Engineer: The target is proteasome assembly chaperone 3: MEGRSLVISKQKTAVVCGVPTQVVCTAFSSRILVMVSELGKMGTLVSLEPSSVTRDIGKPVLTTEVLLGKDEPLIHVFTTWWHLCFKKLENRAILLALATKDKSMEVVKTLKKVIQTCQVW

The starting minibinder is: PPTFEQLEAEQREIVRLIREFFHNKARQTVELEGLSPEELRAMEAEFDRTMDRLQARFPAQLAALRAAQ

Analyst: All structures and binding outcomes here are computed predictions, not measurements.

Engineer: Binder Q28 and L54 touch target L39/G40 and L95 respectively, and Q28 hydrogen-bonds to the G40 backbone. Does Q28Y+L54F favour binding or disfavour it?

Analyst: Neither, the prediction suggests, so the start remains the incumbent. Y28 keeps only target L39, while F54 adds target R31 and L67. The extra packing may offset the hydrogen bonds lost by binder Q28 and Q61.

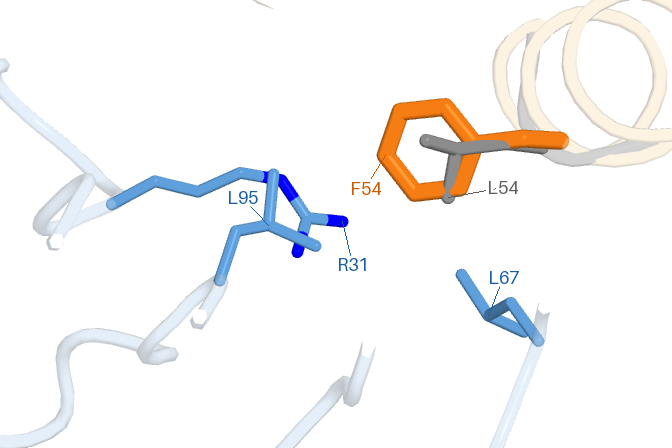
L54F, with the old side chain gray, the new one orange, and target R31, L67 and L95 blue. The close-ups each come from a single predicted structure, whose polar contacts are dashed; the text follows the consensus of the predictions, so the two can differ.

Engineer: Binder L32 rests against target L39 and G40, and binder T50 against target L67. How would L32M+T50Y change the interaction?

Analyst: It is predicted to weaken it. M32 loses target G40. Y50 adds target L68, but binder L54 leaves target L95, perhaps displaced by the bulky ring.

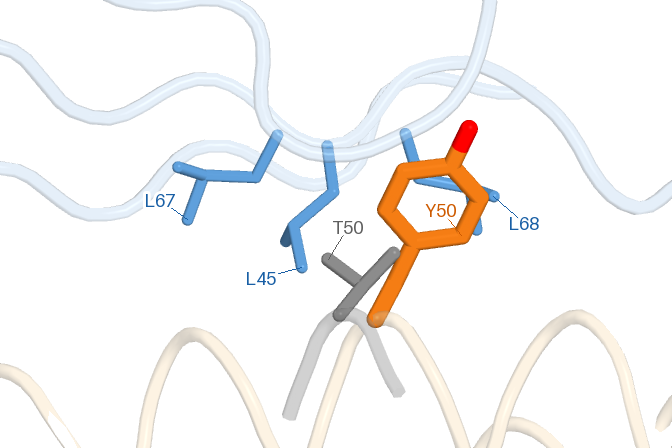
T50Y beside target L45, L67 and L68.

Engineer: Binder E10 touches target F28 and hydrogen-bonds to S29, backbone included. Binder F22 contacts target G43, L45, L68 and A97. How would E10F+F22M fare against the incumbent?

Analyst: Far worse, by prediction. No reliable binding arrangement emerges, so the new contacts are unknown. Losing either the glutamate's hydrogen bonds or the ring's broad packing could be responsible.

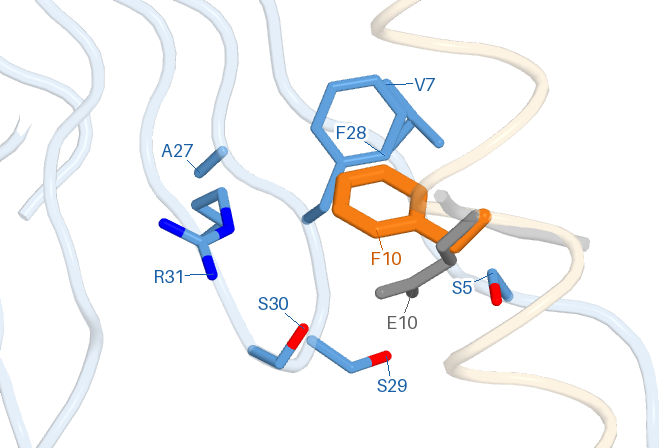
E10F overlaid on the earlier design's pose, near target F28, S29 and S30.

Engineer: Binder L7 only grazes target S29 and S30, in the loop that binder E10 holds. Does L7V+E10L push affinity up or down?

Analyst: Sharply down, in the prediction, with the binder's placement uncertain. Leucine's side chain cannot hydrogen-bond, which again casts suspicion on losing E10.

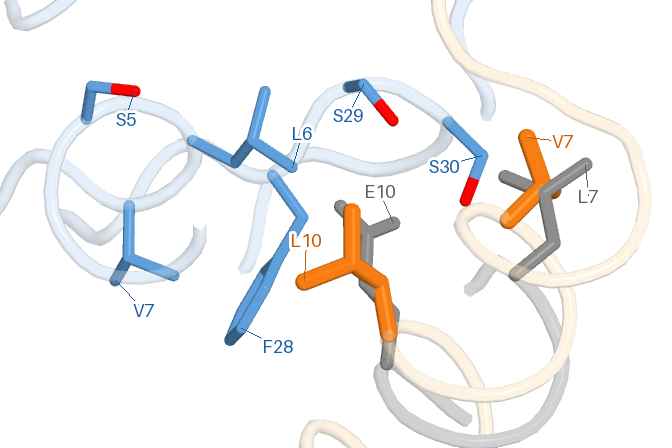
L7V+E10L near target F28, S29 and S30.

Engineer: On the binder's second helix, E39 makes no lasting target contact and F47 brushes target L68. What is the expected effect of E39T+F47I?

Analyst: It is expected to enhance binding greatly, and becomes the incumbent. T39 stays off the interface, while I47 meets target M42. Binder F22 trades target G43 for M42 and T44, and binder I18 gains target L95. The smaller isoleucine may let the hydrophobic face settle better, though neither mutation appears alone.

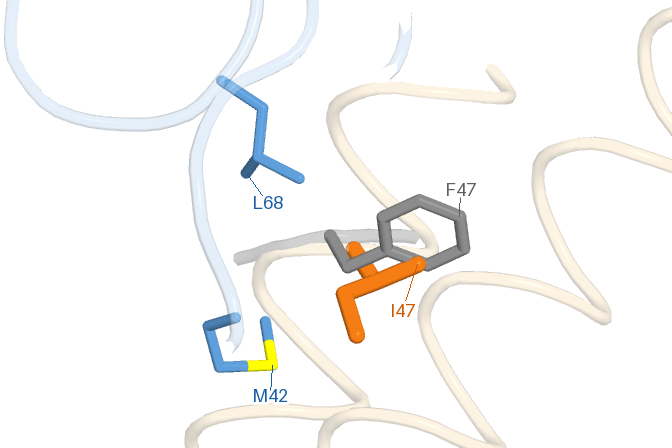
F47I beside target M42 and L68.

Engineer: Binder E10 and Q61 hydrogen-bond to target S29 and R31 respectively. Does E10I+Q61R favour binding or disfavour it?

Analyst: It is predicted to disfavour it strongly, and gives no dependable pose. Isoleucine cannot replace the glutamate's bonds, and the new arginine might repel target R31.

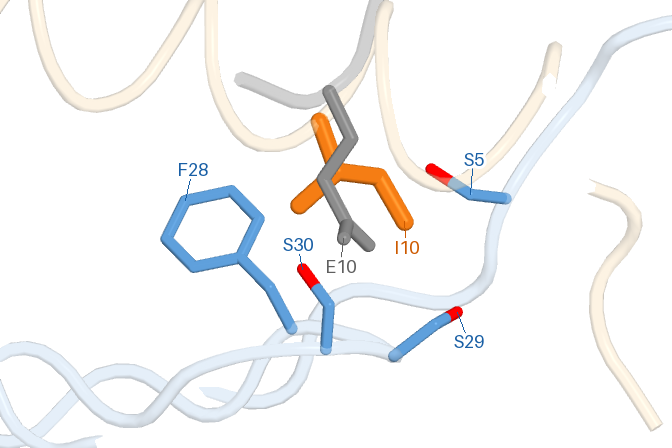
E10I overlaid on the earlier design's pose, near target S5, F28 and S29.

Engineer: With binder E10 on target F28 and S29, and binder L54 on target L95, how would E10S+L54F fare?

Analyst: It is expected to fare far worse, and the binding geometry is unresolved. L54F is tolerated in the first trial, so E10S is the likelier cause. Serine is polar, but may lack the necessary reach or charge.

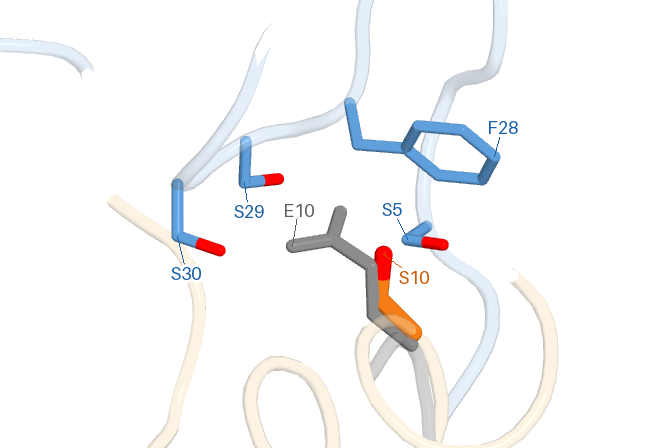
E10S overlaid on the earlier design's pose, near target F28, S29 and S30.

Engineer: Binder L7 skims target S29 and S30, and binder F58 leans on target R31. Does L7F+F58V move affinity up or down?

Analyst: Up, as predicted, making this the incumbent. F7 sits against target S30, V58 has no stable contact, and binder Q61 loses its bond to target R31. Better coverage of the loop by the larger ring plausibly outweighs those losses.

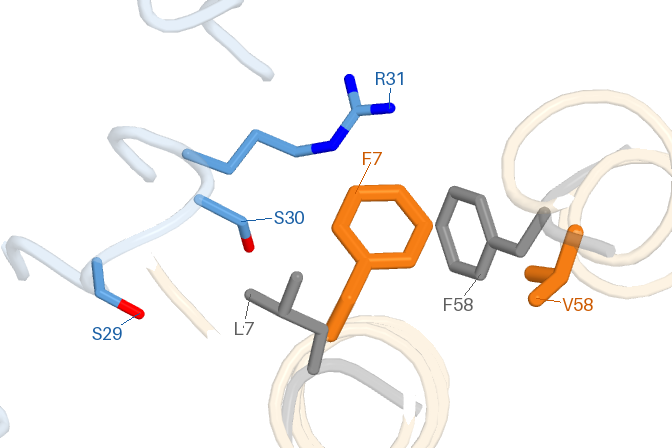
L7F+F58V with target S29, S30 and R31.

Engineer: Binder K25 hydrogen-bonds to target S37 and the E38 backbone, and touches K41, M42 and A99. Binder T50 contacts target L67 and L68. What should I expect from K25L+T50D?

Analyst: Greatly diminished predicted binding. L25 retains only target A99, and D50 only target L68. Removing lysine's hydrogen bonds and placing a charge against leucine could both be costly.

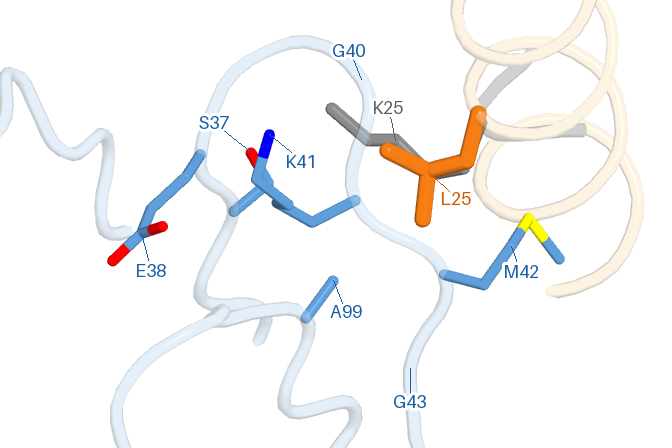
K25L among target S37, E38, K41, M42 and A99.

Engineer: Binder I14 touches target F28 and R31, and binder I47 touches target M42. Does I14A+I47V help or hinder binding?

Analyst: Neither, it seems from the prediction, so the incumbent stays. A14 contacts target F28 and L33, while V47 hardly reaches target M42. Binder I18 shifts from target L95 to M35, so repacking may compensate for the smaller side chains.

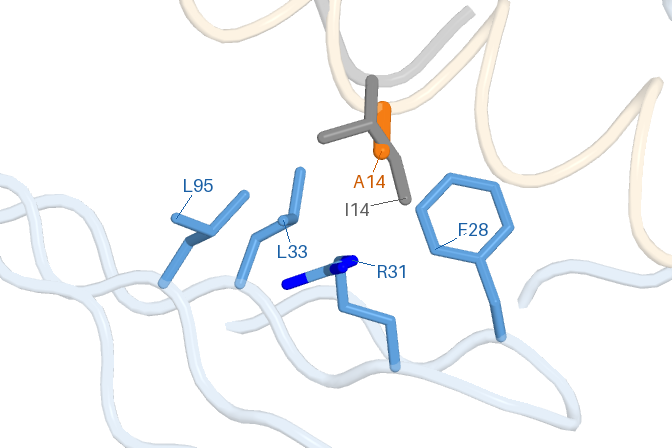
I14A with target F28, R31 and L33.

Engineer: Binder Q11 hydrogen-bonds to target S30 and R31, while binder I14 and T50 cover target F28/R31 and L67/L68 respectively. How would Q11I+I14T+T50V change the interaction?

Analyst: It would weaken it greatly, according to the prediction, leaving no trustworthy pose. Since alanine is tolerated at position 14, losing Q11's hydrogen bonds is a plausible cause, but the mutations cannot be separated.

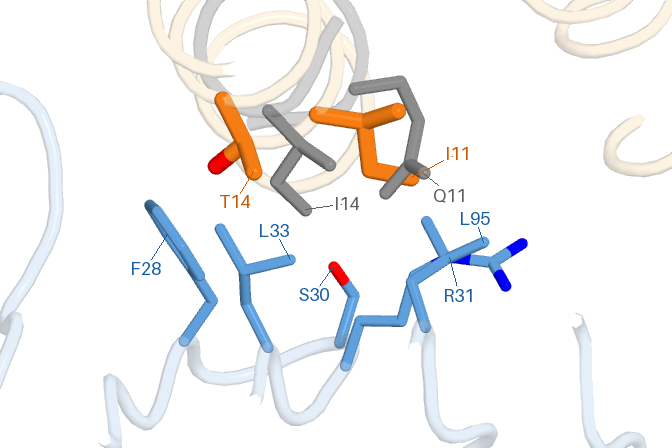
Q11I+I14T overlaid on the earlier design's pose, near target F28, S30 and R31.

Engineer: Binder E13 lies against target F28, and binder A26 just reaches target M42. How would E13D+A26E compare with the incumbent?

Analyst: It is predicted to do worse. The shorter D13 loses target F28. E26 contacts target M42, while binder K25 loses that contact. Reduced reach and a charge beside methionine may each contribute.

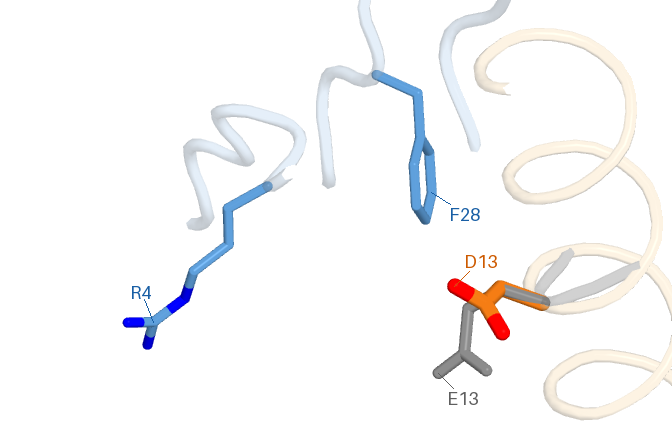
E13D near target R4 and F28.

Engineer: Binder T29 hydrogen-bonds to the target G40 backbone, and binder T50 meets target L67 and L68. Does T29Y+T50M raise or lower affinity?

Analyst: It lowers predicted affinity. M50 keeps both leucines, but Y29 exchanges the hydrogen bond for contact with target M42, and binder K25 loses target K41 and M42. The tyrosine may be too large for this loop.

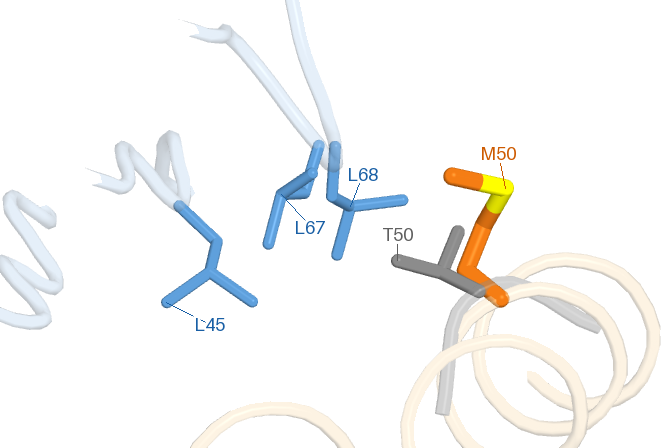
T50M beside target L45, L67 and L68.

Engineer: Binder Q11 bonds to target S30 and R31, whereas binder V58 and P59 have no lasting contacts. What is the expected effect of Q11D+V58F+P59Q?

Analyst: It is expected to enhance binding, and becomes the incumbent. D11 forms a salt bridge with target R31, the restored F58 meets target R31 and L95, and Q59 stays clear. Binder Q61 also regains target R31. Complementary charge and packing around that arginine probably explain the gain.

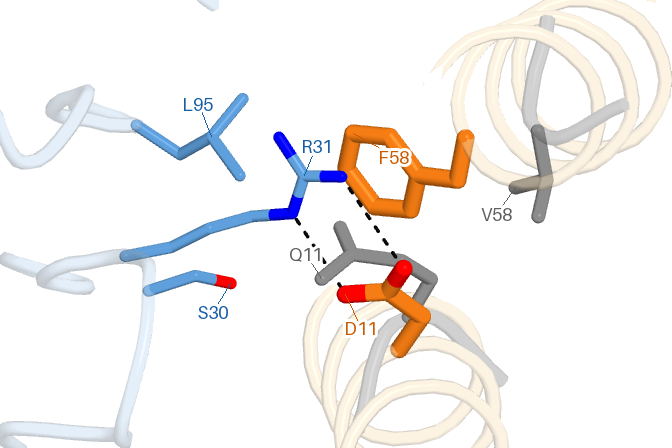
Q11D+V58F with target S30, R31 and L95.

Engineer: Binder Q28 touches target L39 and bonds to the G40 backbone. Binder E46 and L54 contact target L68 and L95 respectively. Does Q28M+E46D+L54P favour binding or disfavour it?

Analyst: It heavily disfavours it, as modelled. M28 loses the hydrogen bond, D46 loses contact, and P54 moves to target L45 and L68. Proline lacks a backbone amide hydrogen and may distort the second helix.

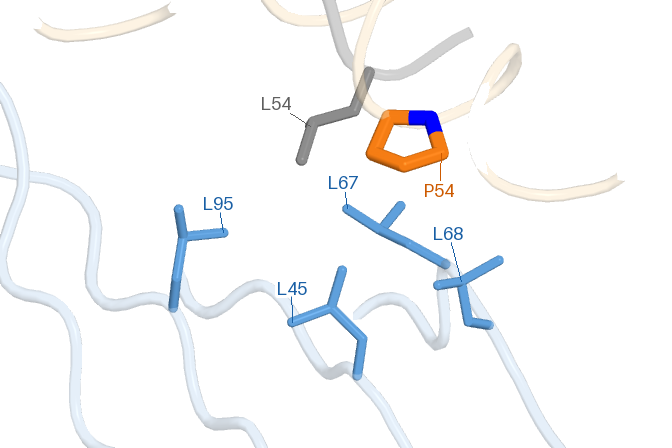
L54P with target L45, L67, L68 and L95.

Engineer: Binder L17 rests on target L33, and binder F58 on target R31 and L95. How would L17E+F58R change the interaction?

Analyst: It is predicted to weaken it. E17 still touches target L33, putting charge on a hydrophobic strand. R58 hydrogen-bonds to target S30 but sits near the positive R31, so repulsion may add to the cost.

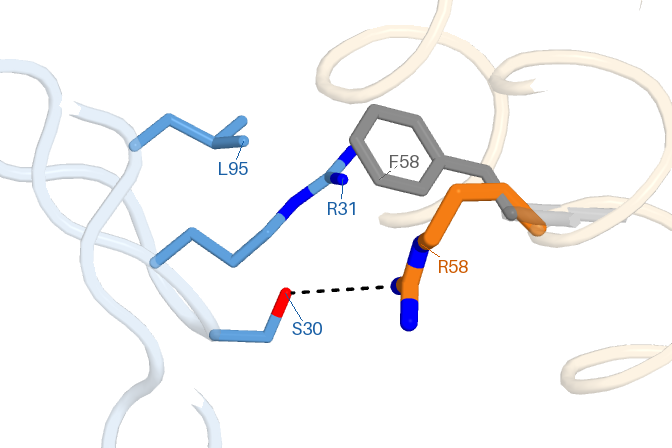
F58R with target S30, R31 and L95.

Engineer: Which design ranks highest overall?

Analyst: The one carrying L7F+Q11D+E39T+F47I+P59Q, predicted to bind far better than the start: PPTFEQFEAEDREIVRLIREFFHNKARQTVELEGLSPETLRAMEAEIDRTMDRLQARFQAQLAALRAAQ

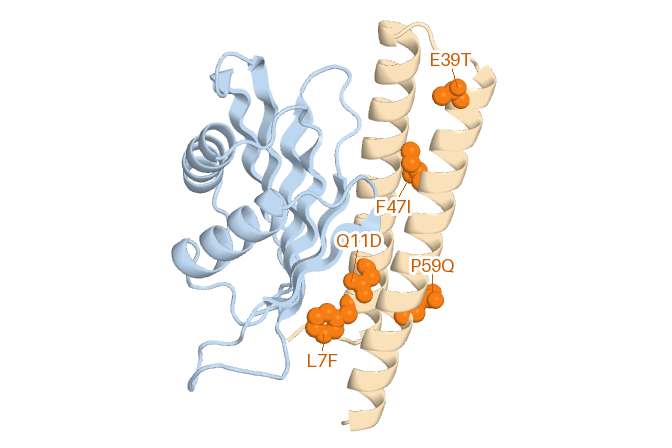
The final complex, with the target pale blue, the binder pale orange, and side chains differing from the start as orange spheres.

Engineer: What does this target want from a binder?

Analyst: The predictions favour a hydrophobic centre, with binder L17, I18, F21 and F22 covering target strand residues including L33, M35, L45 and A97. On the second helix, they favour compact side chains at 47 and 50, against target M42, L67 and L68.

Around that centre, they favour binder F7 and E10 at the target S29 loop, and an acid at 11 with an aromatic ring at 58 around target R31. At the other end, binder K25 and T29 supply hydrogen bonds to the target's stretch from S37 to G40.

Because the mutations come in groups, individual preferences are inferences. Still, the predictions argue against replacing binder E10 or K25, adding charges against hydrophobic patches, placing bulky residues at 29 or 50, bringing positive charge near target R31, or putting proline at binder position 54.